A lone tryptophan, set in a helix with aromatic and aliphatic side chains for company, marked the site on this bacterial peptidyl-prolyl cis-trans isomerase. The binder was an antibody Fv. Every structure and effect on binding described here came from computation, and none was measured.

Target: MKRMKQLFLTLSFFFFVTGLSAEELLIQDTKQGLGKEAIRGTTVVVHYTGKLTNGKVFDSSVDRGEPFSFQLGQGQVIQGWERGIMGMKEGGKRKLTIPPKYGYGDRAVGPIPANSTLVFDVELIKVK

Starting Fv: VH: EVQLVESGAEVKKPGSSVKVSCKASGDTFSTSFISWVRQAPGQGLEWMGGIVGLNGAANYAQKFQGRVTITADESTSTAYMELSSLRSEDTAVYYCARKRFIFRGHKGISTPMDVWGQGTTVTVSS VL: QSALTQPASVSGSLGQSVTISCTGSSSNNIGNTKVSWYQQHPGKAPNLMIYDSNRPSGVSNRFSGSKSGNTASLTISGLQAEDEADYYCSSYLDSYTIVFGGGTKLTVL

This is the structural model for those sequences.
Amino acid sequence: MKRMKQLFLTLSFFFFVTGLSAEELLIQDTKQGLGKEAIRGTTVVVHYTGKLTNGKVFDSSVDRGEPFSFQLGQGQVIQGWERGIMGMKEGGKRKLTIPPKYGYGDRAVGPIPANSTLVFDVELIKVK
Amino acid sequence: EVQLVESGAEVKKPGSSVKVSCKASGDTFSTSFISWVRQAPGQGLEWMGGIVGLNGAANYAQKFQGRVTITADESTSTAYMELSSLRSEDTAVYYCARKRFIFRGHKGISTPMDVWGQGTTVTVSS
Amino acid sequence: QSALTQPASVSGSLGQSVTISCTGSSSNNIGNTKVSWYQQHPGKAPNLMIYDSNRPSGVSNRFSGSKSGNTASLTISGLQAEDEADYYCSSYLDSYTIVFGGGTKLTVL
Repeated sequence: MKRMKQLFLTLSFFFFVTGLSAEELLIQDTKQGLGKEAIRGTTVVVHYTGKLTNGKVFDSSVDRGEPFSFQLGQGQVIQGWERGIMGMKEGGKRKLTIPPKYGYGDRAVGPIPANSTLVFDVELIKVK
Repeated sequence: EVQLVESGAEVKKPGSSVKVSCKASGDTFSTSFISWVRQAPGQGLEWMGGIVGLNGAANYAQKFQGRVTITADESTSTAYMELSSLRSEDTAVYYCARKRFIFRGHKGISTPMDVWGQGTTVTVSS
Repeated sequence: QSALTQPASVSGSLGQSVTISCTGSSSNNIGNTKVSWYQQHPGKAPNLMIYDSNRPSGVSNRFSGSKSGNTASLTISGLQAEDEADYYCSSYLDSYTIVFGGGTKLTVL
């Protein structure tokens, strides 16, 4: 996903722009972690800030001071998180741009409208 | 600390309208669902409706559909509730209250109303 | 008529325990929702005491919440004079609709 995404974005300008670029999960490392790797089956502890594409925040664990813990690969989180957090190392940070099909789809969820693209800043605090 | 401050008491005649404001302090207005809850003298709490600060989406209790309008001004962190065609039975204290959405991966959790305004007394008399 | 059913009043003696019930209906079922409890002293705004089984910071551990089927319960142990107040349960009917119980007046004897 990550390796193909960078190359895929380049190719999509020429051949797949009309069909694929609108629905892609974008995963951008903003700080490389050095610790244990998050893989399927591990429990990860993260801080996050979630926004809509207009920059408005719908939630932040940082503001609450409460990290979020979950087990990767168990369907506990939206697909954009499952795919986007896989392979992170402790201390790392990522920006995830999650189109609706990897988020909540055509469903409204609390303050998040139907068919929303979600933007998350995620910091991997710990892998257990 | 988050606070909700409501506008002052109102005395109104039947058939008129009232507009109550609810100003949120702090940085959480966009992450909030601001509810309006009223309480007539000697009566219980009654949910009227609410608004999402993030995008201004409003939802109303069926009883108040067509008479209540709830709006938000994100630039001032203020929600408004306007109740039209006032009747004497609309005499009540009108509270605003804040709920937050907490993202928990696959599903969200709405918090309870953890912050309440002080209440605005609206008296409707002829 | 309120969407959730609470007893109109309950009473208990200082130091005792009381339980306040909150029952949904077929159209306002709370079996699969989260229920919150609010305390209201005369002339004051409601104050959140319990959300599901969780206590907010600053709420005494004498307050606890539970739910079985379509009935939620608020239990107050070690009753104190300041516990005398009105208590309301509340839940989501759906993501965008909030309902309240009719309220329960707690008298501490």

Numbering is sequential along each chain. Antibody residues carry VH or VL, and unprefixed residues are the target's.

## Candidate 1: CDR-H2 and CDR-H3

The mutations were VH N55S, VH F103V and VH H106R. The asparagine had grazed P111 and P113, the phenylalanine had nestled among Y48, F58, D59, I78, W81, Y104 and F120, and the histidine had met Q76 and V77. When they entered the starting Fv, predicted binding improved, making this the working design.

The serine made no lasting contact, the valine lay against F58, Y104, P111 and I112, and the arginine added G75. No single mutation could be credited.

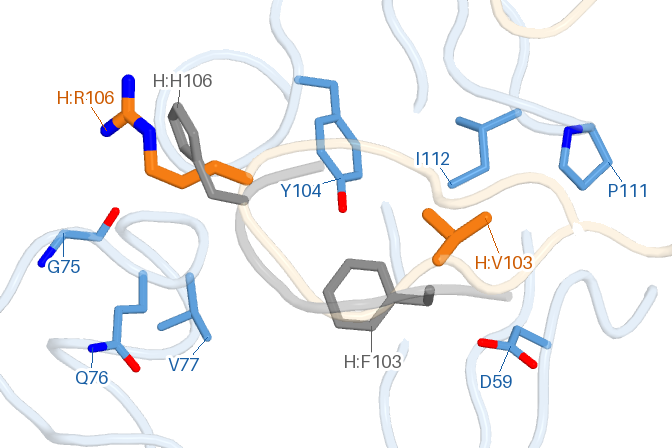
VH F103V and VH H106R, with old side chains gray and new ones orange, beside target D59, Q76, V77, Y104 and P111 in blue. These views use one predicted model apiece and draw its polar contacts as dashes; the text counts only contacts that most of the models share.

## Candidate 2: VH 106 and 108

VH R106T replaced the arginine lying along G75, Q76 and V77, and VH G108V a glycine that skimmed V109. The computed call was binding sharply up, and both were carried forward.

In a shifted pose, the threonine sat against V77, I78 and W81, hydrogen-bonding to the I78 backbone and, through its own backbone, to Y104. The valine rested on V109. VH L54 gained a backbone hydrogen bond to K56, while CDR-H1 loosened. Threonine plausibly suited this hydrophobic patch by offering a methyl group alongside a hydroxyl for the target's backbone, though its share was not isolated.

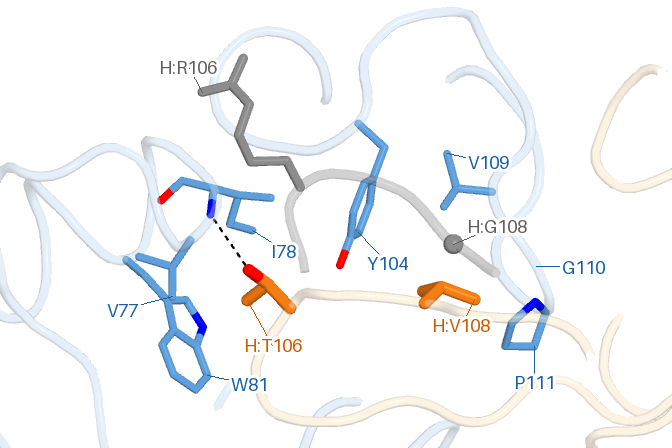
VH R106T and VH G108V near target V77, I78, W81, Y104 and V109, with the old binder overlaid on the new pose.

## Candidate 3: VH 101 and 103

VH F101I removed a ring from G110 and P111. VH V103P replaced a valine that by then touched D59 and P111, its backbone hydrogen-bonded to R64. What the pair did was greatly reduce predicted binding.

No reliable complex emerged. Losing the ring or constraining the loop with proline could each have been responsible.

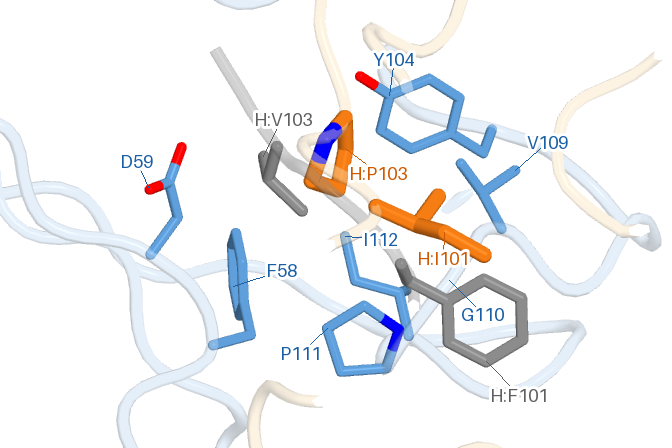
VH V103P and VH F101I with target F58, D59, G110 and P111.

## Candidate 4: VH 106 and VL 95

VH T106L replaced the threonine against V77, I78 and W81, and VL S95R a serine with no regular partner. Under these mutations, modelled binding was far worse.

The pose moved, the leucine kept only V77, and the arginine brushed G110. Bulkier and lacking a hydroxyl, leucine probably could not sit as threonine had.

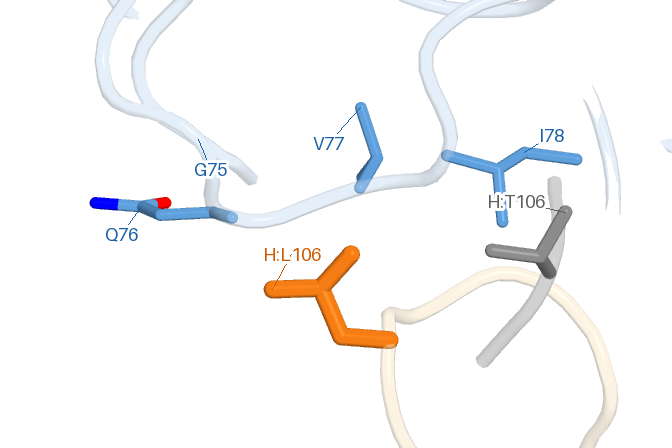
VH T106L near target Q76, V77 and I78, with the old binder overlaid on the new pose.

## Candidate 5: VH 54 and 105

VH L54R changed a leucine contacting K56, F58 and P111, and VH G105S a glycine whose backbone hydrogen-bonded to Y48. Were the binder to take on both, the prediction was a large loss of binding.

The Fv could not be placed with confidence. Positive charge beside K56, or crowding at the glycine position, might explain it.

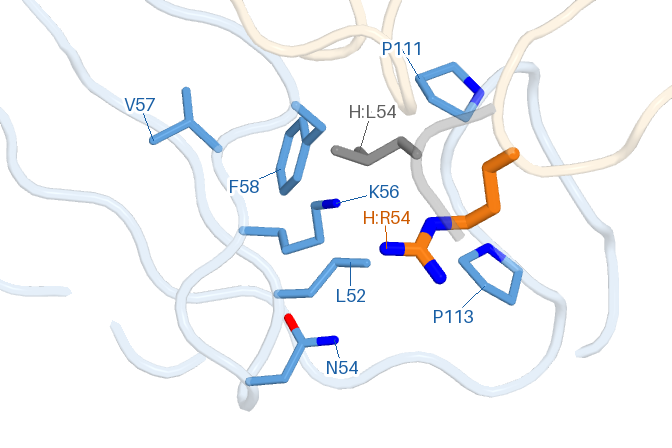
VH L54R with target L52, K56, F58 and P111.

## Candidate 6: VH 101 and VL 95

VH F101H altered the ring on G110 and P111, and VL S95N the unengaged serine. When they entered the working design, predicted binding weakened greatly.

Histidine kept the same neighbours and asparagine just reached R107, so the contacts did not explain the drop. Perhaps a smaller, more polar ring stacked less well on proline.

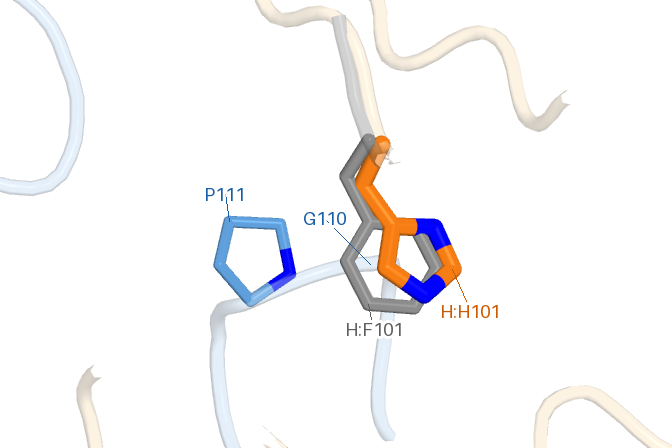
VH F101H with target G110 and P111.

## Candidate 7: CDR-H1 and CDR-H3

This combined VH T31I, VH R104H and VH G105W. The threonine had grazed F58, the arginine had leaned on the like-charged R64, and the glycine had bonded to Y48. The computed call was binding steeply down.

The geometry was uncertain, but tryptophan in a glycine's space was a reasonable suspect.

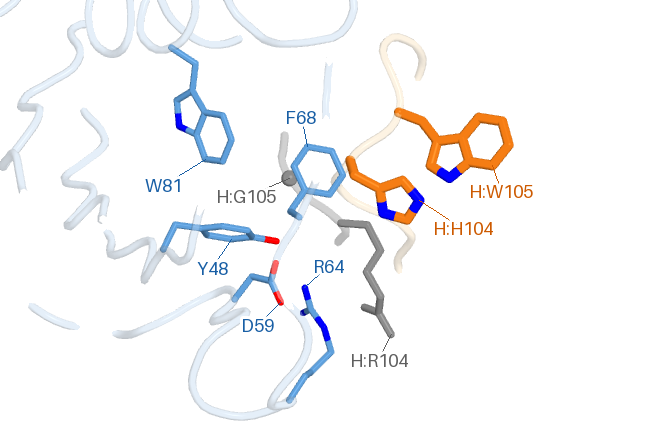
VH R104H and VH G105W, superposed on the earlier pose, with target Y48, R64, F68 and W81.

## Candidate 8: CDR-H3 and CDR-L3

VH R104W and VH G105V again replaced the partners of R64 and Y48, while VL S95R changed the free serine. Their combined effect was to cut expected binding severely.

No dependable pose remained. Branched valine may have resisted a backbone conformation that glycine allowed.

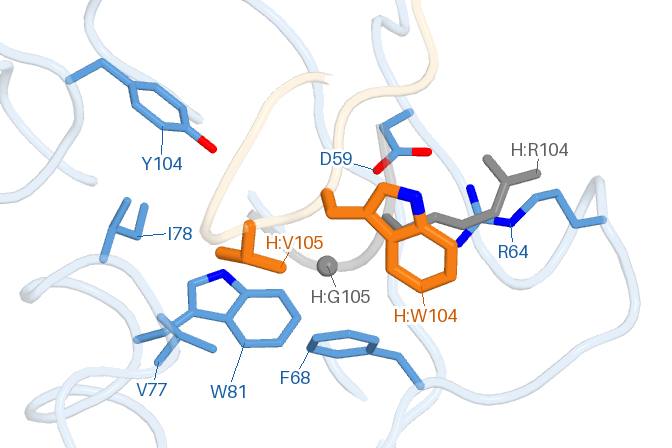
VH G105V and VH R104W with target R64, F68, I78 and W81.

## Candidate 9: VH 101 and 104

VH F101L took the ring off G110 and P111, and VH R104A trimmed the arginine beside R64. Under this pair, predicted binding was much worse.

In a rearranged interface, leucine had no stable partner and alanine met Y48, F68 and W81. Hydrogen bonds to K56, Y48 and I78 disappeared. Any relief of charge repulsion was apparently outweighed.

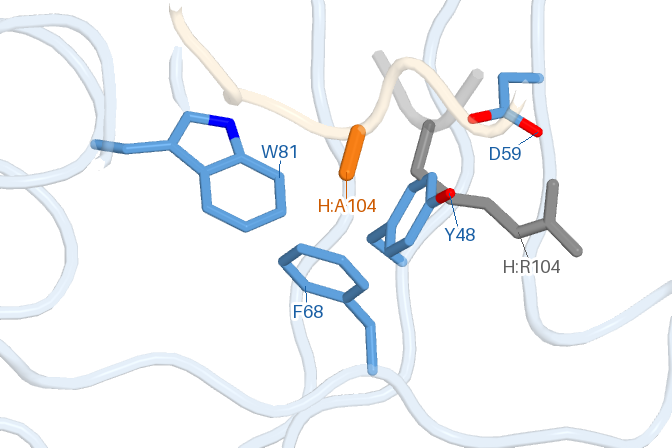
VH R104A near target Y48, D59, F68 and W81, with the old binder overlaid on the new pose.

## Candidate 10: VH 103 and VL 95

VH V103F restored the starting residue where valine had touched D59 and P111, and VL S95D changed the unpartnered serine. With both taken on, the predicted result was improved binding, and this became the working design.

Phenylalanine spanned F58, D59, P111 and I112, aspartate skimmed G110, and VH R104 left R64. Fuller packing and less repulsion probably helped, although the two mutations were not separated.

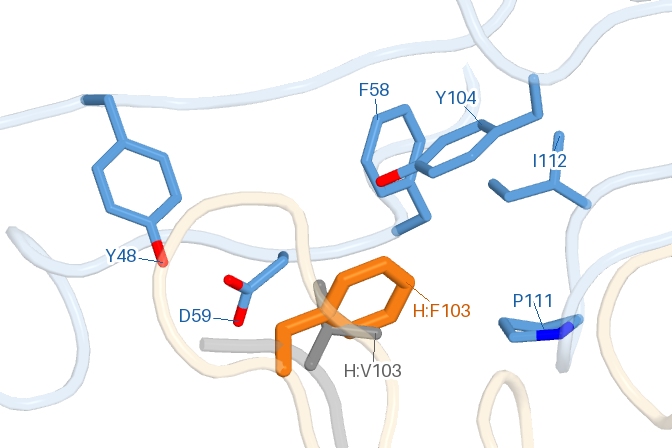
VH V103F with target F58, D59, P111 and I112.

## Candidate 11: VH 101 and 105

VH F101Q replaced the ring over G110 and P111, and VH G105Y the glycine bonded to Y48. Once they were introduced, modelled binding was far weaker.

There was no trustworthy structure to inspect. Lost aromatic packing and added bulk were both plausible causes.

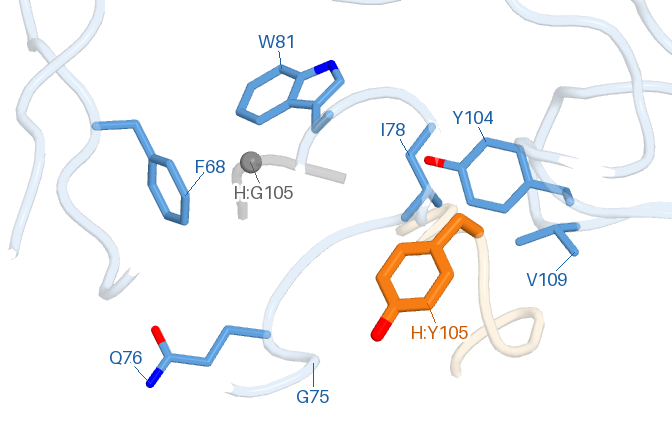
VH G105Y, superposed on the earlier pose, with target F68, I78, W81 and Y104.

## Candidate 12: VH 54, 101 and 106

VH L54A shortened a leucine against L52, K56 and P111. It came with VH F101L, at the G110–P111 contact, and VH T106H, at the V77, I78 and W81 patch. The computed call was binding heavily down.

The binding mode was unresolved, perhaps because several anchors changed together.

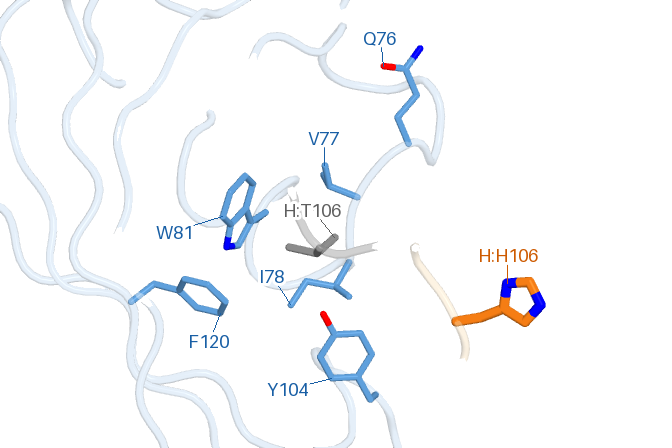
VH T106H, superposed on the earlier pose, with target V77, I78, W81 and Y104.

## Candidate 13: The CDR-H3 phenylalanines

VH F101H changed the ring on G110 and P111, and VH F103M the one against F58, D59, P111 and I112. What they did was reduce predicted binding.

Histidine retained its partners, while methionine lost P111 but made a backbone hydrogen bond to R64. VH R104 again approached R64, possibly adding repulsion. The loss was milder than in candidate 6, which shared the histidine, but both the background and the accompanying mutation differed.

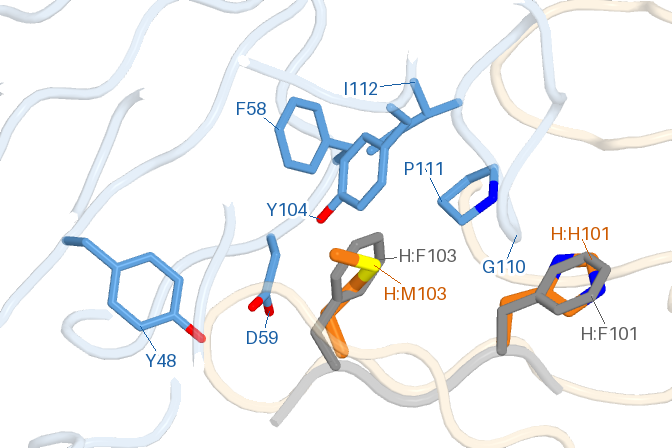
VH F103M and VH F101H with target F58, D59, G110, P111 and I112.

## Candidate 14: VH 55 and 101

VH S55F enlarged a serine that had settled against P113, and VH F101T replaced the ring covering G110 and P111. Under these mutations, expected binding was far worse.

The new phenylalanine reached P111 and P113, and threonine still met G110 and P111, so the contacts offered no clear cause. Threonine presumably covered less surface.

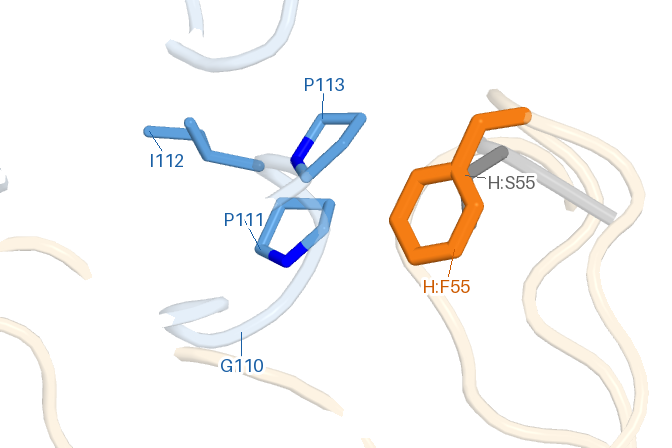
VH S55F with target P111, I112 and P113.

## Candidate 15: VH 54 and 101

VH L54S replaced the leucine against L52, K56 and P111, and VH F101L the ring on G110 and P111. Were both adopted, the forecast was a large loss of binding.

Serine only grazed K56 and P111, and leucine kept just G110. VH V52 lost P111, and VL Y96 no longer rested on A108 and G110, suggesting a looser hold on that whole loop.

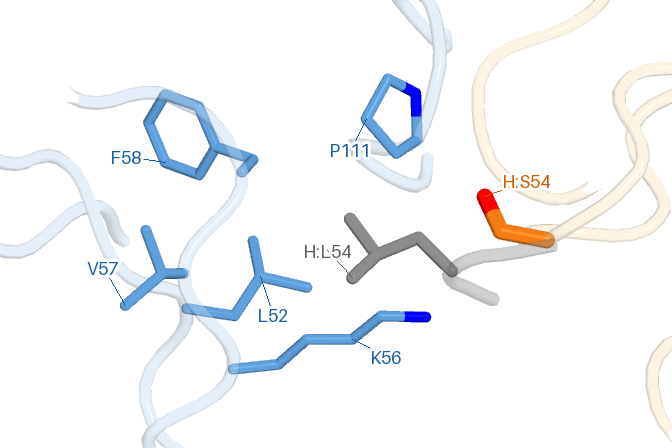
VH L54S with target L52, K56, F58 and P111.

## The preferred design

Candidate 10 ranked best overall, with predicted binding far above the start and a confidently modelled interface. Its net mutations were VH N55S, VH H106T, VH G108V and VL S95D.

Final Fv: VH: EVQLVESGAEVKKPGSSVKVSCKASGDTFSTSFISWVRQAPGQGLEWMGGIVGLSGAANYAQKFQGRVTITADESTSTAYMELSSLRSEDTAVYYCARKRFIFRGTKVISTPMDVWGQGTTVTVSS VL: QSALTQPASVSGSLGQSVTISCTGSSSNNIGNTKVSWYQQHPGKAPNLMIYDSNRPSGVSNRFSGSKSGNTASLTISGLQAEDEADYYCSSYLDDYTIVFGGGTKLTVL

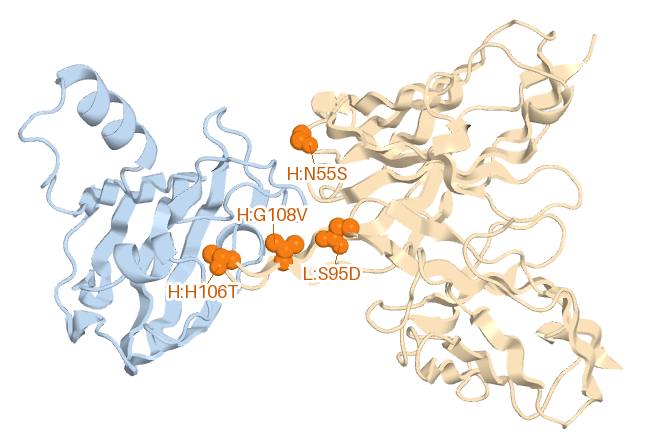
The final complex, with the target pale blue, the binder pale orange and side chains differing from the start as orange spheres.

## What the target wanted

The predictions favored hydrophobic cover for the target's A108–P113 loop. VH F101, VH F103, VH L54 and VH V52 surrounded P111, VH V108 met V109, and VL Y96 lay over A108 and G110. Every candidate replacing VH F101 or VH L54 fared worse, although always with other mutations present. Valine was workable at VH 103, but the best design carried phenylalanine.

Toward Y48 and W81, the predictions favored small residues making hydrogen bonds: glycine at VH 105 and threonine at VH 106. On this computed evidence, the things to avoid were any side chain at VH 105, bulk at VH 106, a small or charged residue at VH 54, and loss of the phenyl ring at VH 101.